The target is a cold-shock domain (CSD) protein from Oscillospiraceae, possibly one domain of a longer chain.

Target sequence: MKGTIKFFNTKRGYGFITGEDGNDYFLHISAIESFAGVYPVGGQKVEYGEIYDAPKGKEARHVILVEQ

Starting antibody Fv: VH: EVQLVESGGGLVQPGGSLRLSCAASGFTVSDSWIHWVRQAPGQGLEWVAYINSEFGMISYADSVKGRFTISADTSKNTAYLQMNSLRAEDTAVYYCARGELYEGSGGSYTPAAYWGQGTLVTVSS VL: DIQMTQSPSSLSASVGDRVTITCRASQSFRYRFAWYQQKPGKAPKLLIYSATTLQSGVPSRFSGSRSGTDFTLTISSLQPEDFATYYCQQGGRRKAQYTFGQGTKVEIK

This is the structural model for those sequences.
């Protein structure tokens, strides 16, 4: 599944992805695979392996940040 | 003033265990990126592990997975590295370091801005 | 997997010389690059972050630059306290780990 970072709050460690399906998905920093100190930035392309139904809404899981 | 102080290093037999401590002051461990980085004698720097308790994130280098466990104790403001099944190649000075958030034109990231002075681990018969 | 190739692995220089150290990344994405200085028996010290920005308290004789996948640390006029080993580090991208270059030892001639 593919999408774009809508925004990401680095201090709070969360943001949203706008999927190619037009829906927004919650992104917590812990859902990013192989995180190595580089934070997501708005407009960055992503891939995600799963949509998880959490109590607060749908979340992206197994997220990979894609190079531009 | 940000400080990190490592302790718990020493001489240990192969197959043995040690627990390293990283006592922090001037910041809160639980909401920080805490790293362990090691340096074998005469060699370069090798990243070992990180923890961020606030985000629930832990990661290990492949060379230590399954043998080392990173943790933090909020009440003591201290991070730990539990090292089991030690090998000769684990002989190194072990540093703890704090990542600091820097914002730049290319985005945000957390280089290791603050370092302790290290503790020596020697794995030898 | 990001690989860092640092060159030279060592150099000899005199006080007052201009010194240049280069790291080449296998890939480059944004300015997430750092330089560290380490003196014998001491912890590494962050010199430069975001490829070009000096850390607070670092002398202005140090500078960093980027051209494509090549990152350069320059010391405009080498001082006695600058004899040390220098490491580059690129912050990770997809599946990247924290990675250091192998180091450049700067020795007095």
């Amino acid at each position: 599944m593919k999408g774009t970072i809508k925004f990401f709050n680095t201090k709070r460690g969360y943001g949203f992805i706008t999927g190619e399906d037009g829906n927004d998905y919650f992104l917590h920093i812990s859902a990013i695979e192989s995180f190595a100190g580089v934070y997501p930035v708005g407009g960055q392309k992503v891939e995600y392996g799963e949509i998880y139904d959490a109590p607060k809404g749908k979340e992206a899981r197994h997220v990979i940040l894609v190079e531009q | 003033e940000v400080q990190l102080v490592e302790s718990g290093g020493g001489l240990v037999q192969p197959g043995g265990s040690l627990r390293l401590s990283c006592a922090a002051s001037g910041f809160t461990v639980s909401d920080s990126w805490i790293h362990w980085v090691r340096q074998a004698p005469g060699q370069g720097l090798e990243w070992v592990a990180y923890i961020n308790s606030e985000f629930g994130m832990i990661s290990y280098a492949d060379s230590v997975k399954g043998r080392f466990t990173i943790s933090a104790d909020t009440s003591k403001n201290t991070a730990y590295l539990q090292m089991n099944s030690l090998r000769a190649e684990d002989t190194a000075v072990y540093y703890c370091a704090r990542g600091e958030l820097y914002e730049g034109s290319g985005g945000s990231y957390t280089p290791a801005a603050y370092w302790g002075q290290g503790t020596l681990v020697t794995v030898s018969s | 997997d990001i690989q860092m190739t640092q060159s030279p692995s060592s150099l000899s220089a005199s006080v007052g010389d201009r010194v240049t150290i280069t790291c080449r990344a296998s890939q480059s994405f944004r300015y997430r690059f750092a330089w560290y200085q380490q003196k014998p028996g001491k912890a590494p010290k962050l010199l430069i972050y975001s490829a070009t920005t000096l850390q607070s308290g670092v002398p202005s004789r140090f500078s960093g630059s980027r051209s494509g996948t090549d990152f350069t640390l320059t010391i405009s006029s080498l001082q006695p306290e600058d004899f040390a080993t220098y490491y580059c580090q690129q912050g990770g991208r997809r599946k990247a780990q924290y990675t250091f270059g192998q180091g450049t030892k700067v020795e007095i001639k």

The site is largely a loop, Phe35 to Tyr39, which the starting Fv contacts through CDR-H1, H2, H3, L1 and L3. Numbering is sequential along each chain; antibody residues are marked VH or VL, and unmarked residues are the target's. All structures and binding effects here are model predictions, not experimental findings. Each round is compared with the template, the best design so far.

## Round 1: VH Tyr50Glu

VH Tyr50Glu is predicted to bind worse than the template. In CDR-H2, the tyrosine lies against Phe35 and hydrogen-bonds to its backbone. The mutant cannot be placed reliably, but a charged glutamate is probably a poor partner for that ring.

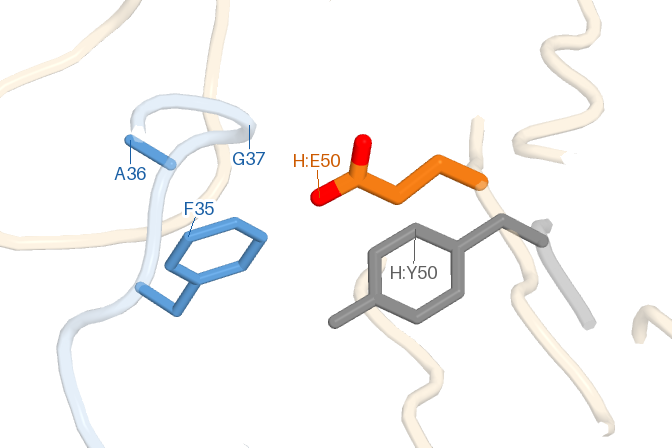
VH Tyr50Glu near Phe35, Ala36 and Gly37, with the old side chain gray, the new one orange and target residues blue. These views use one predicted model apiece and draw its polar contacts as dashes; the discussion ignores those that don't recur across predictions.

## Round 2: VH Tyr50Asp

With VH Tyr50Asp, the modelled complex seems more loosely bound. Its pose is again uncertain. Like glutamate, aspartate lacks both the ring and the hydroxyl donor, which suggests that an acid cannot replace tyrosine beside Phe35.

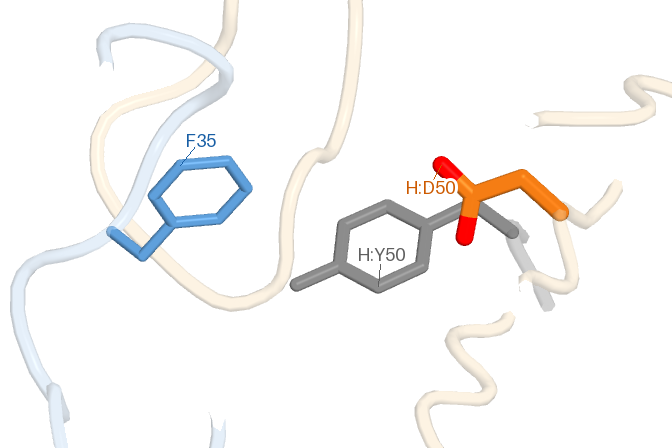
VH Tyr50Asp beside Phe35.

## Round 3: VH Met57Tyr

VH Met57Tyr probably makes a worse binder, by prediction. This CDR-H2 methionine fits against Ile29, Ser30 and Phe35. No dependable pose emerges for the tyrosine, whose rigid ring may be too bulky here.

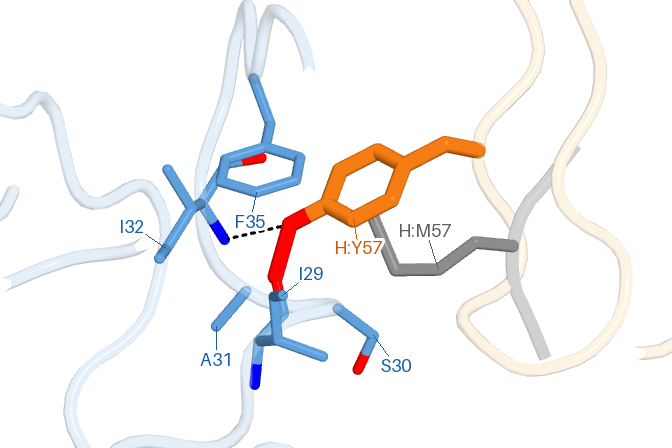
VH Met57Tyr with Ile29 to Ile32 and Phe35.

## Round 4: VH Phe55Arg + VL Arg32Val + VL Arg93Asn

Once these mutations are introduced, the Fv is predicted to bind far more weakly. In the template, VH Phe55 covers Arg12, Gly13, His28 and Ile29, VL Arg32 rests on Val38, and VL Arg93 forms a salt bridge with Glu67. Putting arginine near Arg12 and removing the charge pair could both hurt, but the pose is unresolved and the effects cannot be separated.

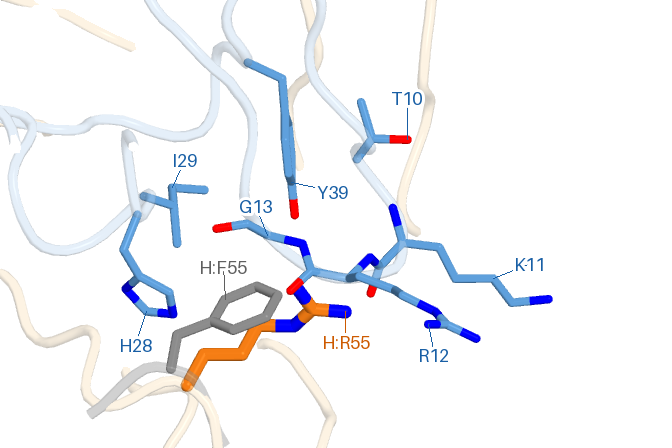
VH Phe55Arg overlaid on the template's pose, near Arg12, Gly13, His28 and Ile29.

## Round 5: VH Ser108Tyr + VH Thr110Glu + VL Lys95Arg

Predicted binding moves downward with this set. In CDR-H3, VH Ser108 and VH Thr110 lie against Tyr39 and make backbone hydrogen bonds with Tyr39 and Gly37 respectively, while VL Lys95 only grazes Ser34. Larger side chains might disturb that backbone pairing, though there is no trustworthy pose to check.

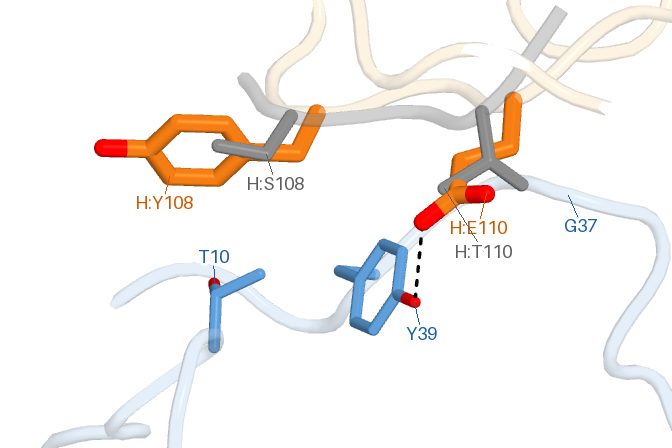
VH Ser108Tyr + VH Thr110Glu with Thr10, Gly37 and Tyr39.

## Round 6: VL Gly91Pro

VL Gly91Pro is predicted to bind better and becomes the template. The CDR-L3 glycine only brushes Ala36 and Val38, whereas proline sits against Phe35 and Val38, plausibly adding nonpolar contact while stiffening the loop.

The surroundings shift too. VH Trp33, VH Tyr50 and VL Phe29 gain contact with Gly37, Ala36 and Val38 respectively. Phe35 loses VH Trp33, VH Met57 and the hydrogen bond from VH Tyr50.

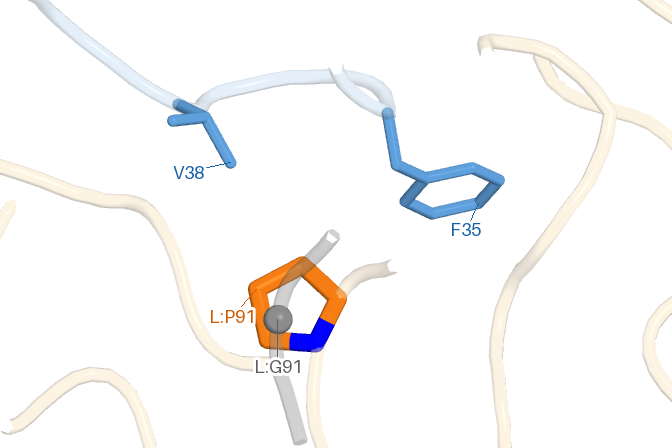
VL Gly91Pro with Phe35 and Val38, the old binder overlaid on the new pose.

## Round 7: VL Gly92Tyr

With VL Gly92Tyr, the modelled complex seems about as tightly bound, so the template stays. The glycine's backbone hydrogen bond with Phe35 disappears, and tyrosine finds no lasting partner. The surrounding shifts of round 6 reverse, and the restored VH contacts with Phe35 may offset the losses.

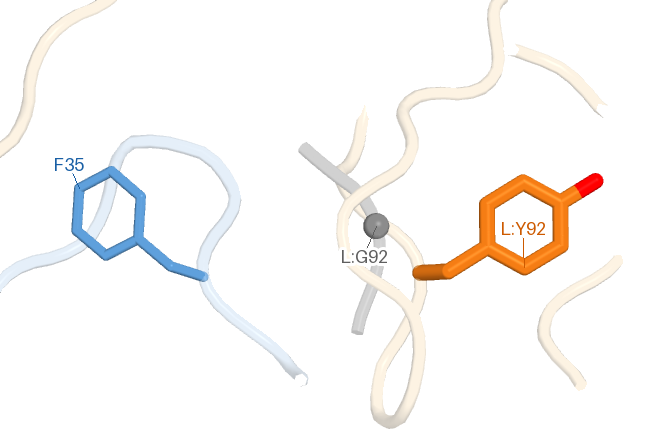
VL Gly92Tyr near Phe35.

## Round 8: VH Trp33Phe

VH Trp33Phe is predicted to be a far worse binder. The CDR-H1 tryptophan lies over Ala36 and Gly37 and hydrogen-bonds to Tyr39. The mutant's placement is uncertain, but phenylalanine is smaller and lacks the indole NH, so being aromatic appears insufficient.

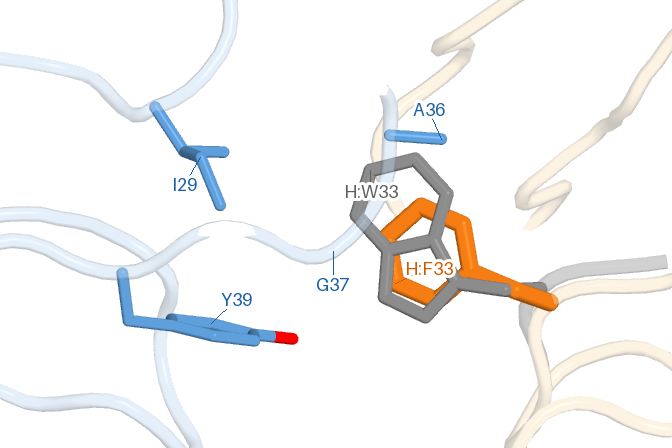
VH Trp33Phe overlaid on the template's pose, with Ile29, Ala36, Gly37 and Tyr39.

## Round 9: VH Met57Lys + VH Glu103Tyr + VL Arg32Phe

Once these are introduced, predicted binding is about the same, and none is kept. VH Lys57 keeps Ser30 and trades Ile29 for a hydrogen bond to the Ile32 backbone. VL Phe32 still meets Val38 but loses the arginine's bond to the Tyr39 backbone, and VH Tyr103 gives up a faint touch on Thr10. Gains and losses may roughly cancel.

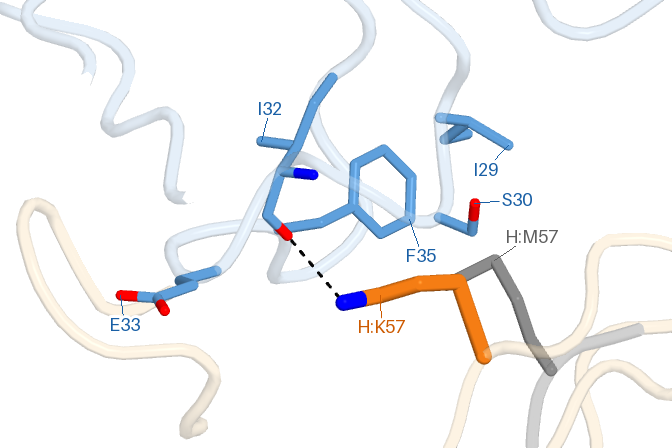
VH Met57Lys with Ile29, Ser30, Ile32, Glu33 and Phe35.

## Round 10: VH Met57Phe + VH Gly99Ala + VL Arg30Ser

Predicted binding falls sharply with this combination, and no clear pose remains. A ring again replaces VH Met57 beside Ile29 and Ser30, and VL Ser30 cannot keep the arginine's salt bridge with Glu67. VH Gly99 has no regular target contact, though alanine could alter CDR-H3's shape. Any of these may contribute.

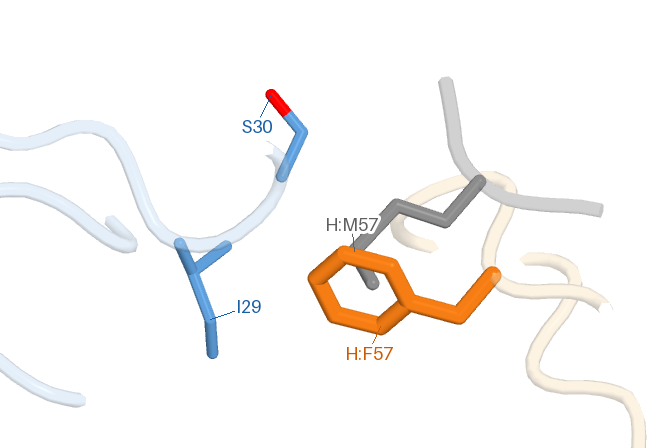
VH Met57Phe with Ile29 and Ser30.

## Round 11: VH Trp33Thr + VL Arg93His + VL Arg94Lys

This set is predicted to bind far worse than the template. Its pose is uncertain. In the template, VL Arg93 only skims the target and VL Arg94 pairs with Glu33 backbone to backbone. Given round 8, losing VH Trp33 and its bond to Tyr39 is the likeliest cause, though it is not isolated here.

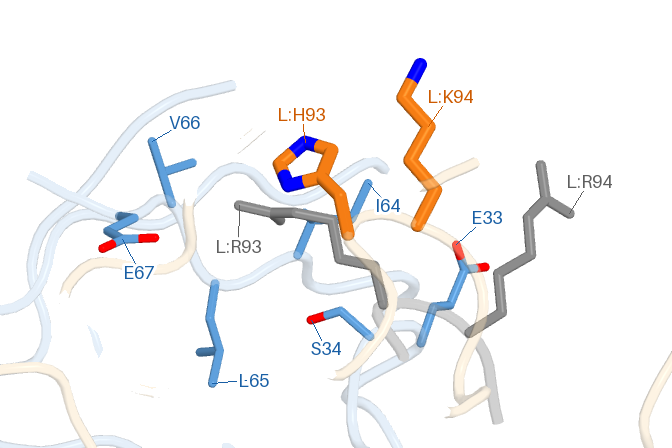
VL Arg93His + VL Arg94Lys near Glu33, Ser34 and Ile64 to Glu67.

## Round 12: VH Ser108Arg + VH Tyr109Glu + VL Tyr98Leu

With these mutations, the modelled complex seems more tightly bound, and all three enter the template. VH Arg108 keeps the serine's contacts with Tyr39 and also reaches Thr10, touching and hydrogen-bonding to it. VH Glu109 has less contact with Val38 than the tyrosine did, and VL Leu98 meets Ala36 in place of Phe35. The earlier VH contacts with Phe35 return. Arginine's reach is a plausible contributor, but the gain belongs to the set.

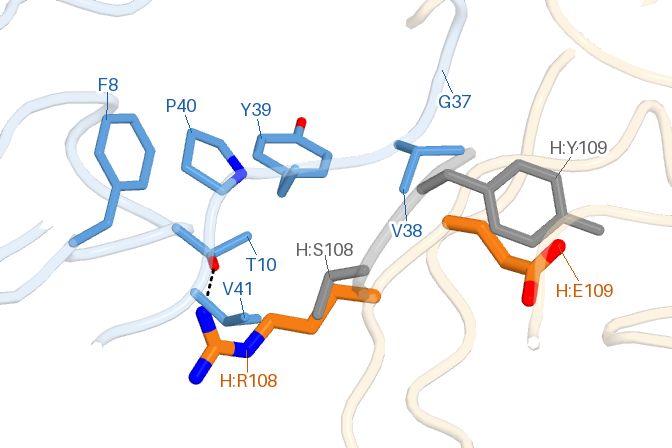
VH Ser108Arg + VH Tyr109Glu with Phe8, Thr10 and Gly37 to Val41.

## Round 13: VL Tyr31His

VL Tyr31His is probably a neutral change, by prediction, and is not kept. Neither side chain at this CDR-L1 position engages the target consistently.

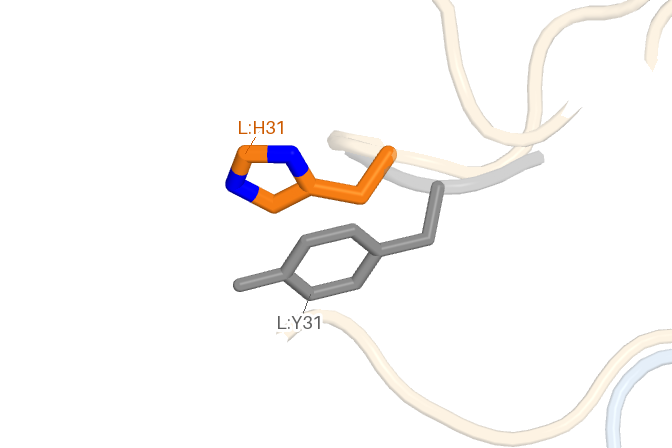
VL Tyr31His, with no target residue close enough to draw.

## Round 14: VH Met57Val + VH Gly107Gln + VL Phe33Leu

Once these are introduced, the Fv is predicted to bind more tightly, and all are carried forward. The compact VH Val57 keeps Ile29 and Ser30 but lets go of Phe35. The other two positions have no stable target contact before or after.

Elsewhere, VH Trp33 gains Ile29, VH Phe55 gains Tyr39 and VH Arg108 gains Val41, while VH Arg108 loses its bond to Thr10 and VL Leu98 leaves Ala36. The set may let the neighbouring side chains settle closer.

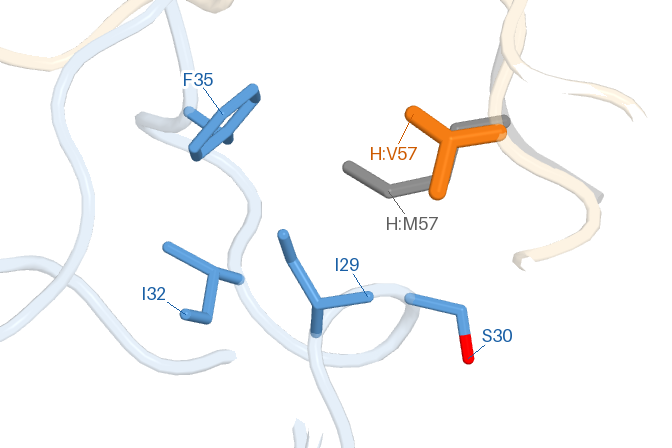
VH Met57Val with Ile29, Ser30, Ile32 and Phe35.

## Round 15: VL Gly92Tyr

Predicted binding moves downward with VL Gly92Tyr on this template, although it was neutral in round 7. Glycine brushes Ser34 and Ala36, tyrosine only Ser34, and VL Leu98 regains Ala36. These small changes do not explain the drop.

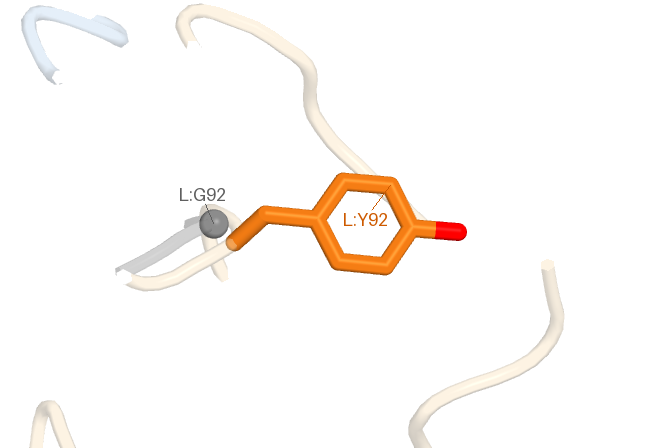
VL Gly92Tyr, with no target residue within drawing range.

## Round 16: VH Gly106Leu

VH Gly106Leu is predicted to bind far worse. Both residues merely graze Val41, so the effect is probably indirect: CDR-H3 may need glycine's backbone freedom. VH Arg108 trades its hydrogen bond to the Pro40 backbone for one to Thr10, and VH Trp33 and VH Tyr50 shift from Phe35 toward Gly37 and Ala36.

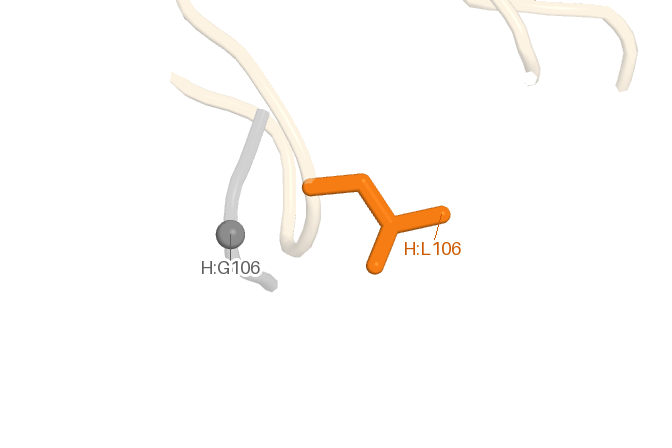
VH Gly106Leu, with no target residue near enough to show.

## Round 17: VH Ala112Met

With VH Ala112Met, the modelled complex seems more tightly bound, and this becomes the template. Neither residue at this CDR-H3 position holds a target contact. VL Leu98 regains Ala36, but that also happens in round 15, so the contacts leave the gain unexplained.

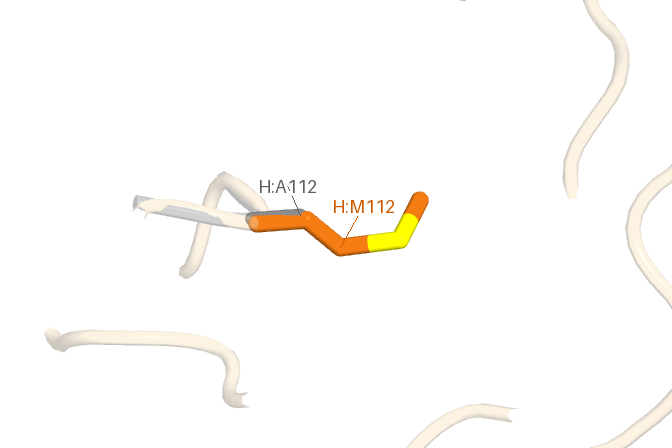
VH Ala112Met, with no target residue close enough to draw.

## Round 18: VH Arg108Ser + VL Arg30Val + VL Leu98Lys

This combination is predicted to be a far worse binder. VH Ser108 keeps Tyr39 but loses the arginine's contacts with Thr10 and Val41 and its hydrogen bonds to the Phe8 and Pro40 backbones. VL Lys98 leaves Ala36, VL Val30 loses a faint touch on Gln68, and VL Ala96 no longer bonds to Glu33. New contacts from VH Gln107 to Tyr39 and Val41 apparently do not compensate. The arginine's loss looks important but is not tested alone.

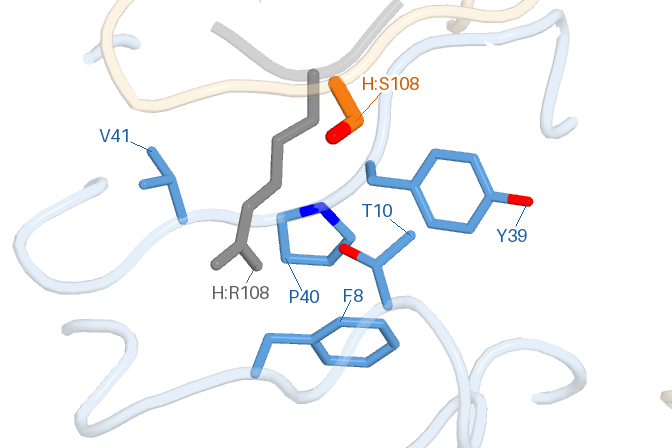
VH Arg108Ser with Phe8, Thr10, Tyr39, Pro40 and Val41.

## What the target wants

The best design is the round 17 template, which has a confidently modelled interface and is predicted to bind far better than the start. It carries VH Met57Val + Gly107Gln + Ser108Arg + Tyr109Glu + Ala112Met and VL Phe33Leu + Gly91Pro + Tyr98Leu.

Final sequence: VH: EVQLVESGGGLVQPGGSLRLSCAASGFTVSDSWIHWVRQAPGQGLEWVAYINSEFGVISYADSVKGRFTISADTSKNTAYLQMNSLRAEDTAVYYCARGELYEGSGQRETPMAYWGQGTLVTVSS VL: DIQMTQSPSSLSASVGDRVTITCRASQSFRYRLAWYQQKPGKAPKLLIYSATTLQSGVPSRFSGSRSGTDFTLTISSLQPEDFATYYCQQPGRRKAQLTFGQGTKVEIK

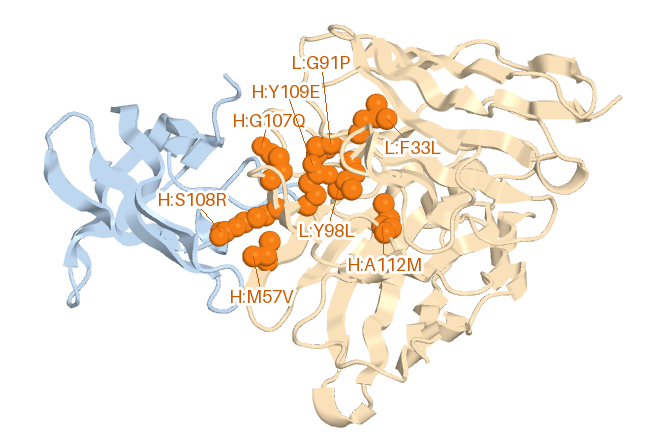
The final complex, target pale blue and binder pale orange, with side chains that differ from the start as orange spheres.

The predictions favor enclosing the loop from Phe35 to Tyr39. That means tryptophan at VH 33 to hydrogen-bond with Tyr39, tyrosine at VH 50 for the Phe35 backbone, and proline at VL 91 against Ala36 and Val38. In CDR-H3, they favor glycine at VH 106 and backbone pairing of VH 108 and 110 with Tyr39 and Gly37.

Evidence from combined mutations is less direct. It supports arginine at VH 108 reaching the Phe8 and Pro40 backbones, phenylalanine at VH 55 and valine at VH 57 around Ile29, and leucine at VL 98 beside Ala36. Methionine at VH 112 is favored on its own, for reasons the contacts do not show.

The predictions argue against acids at VH 50, smaller replacements for VH Trp33, aromatic rings at VH 57, leucine at VH 106 and tyrosine at VL 92.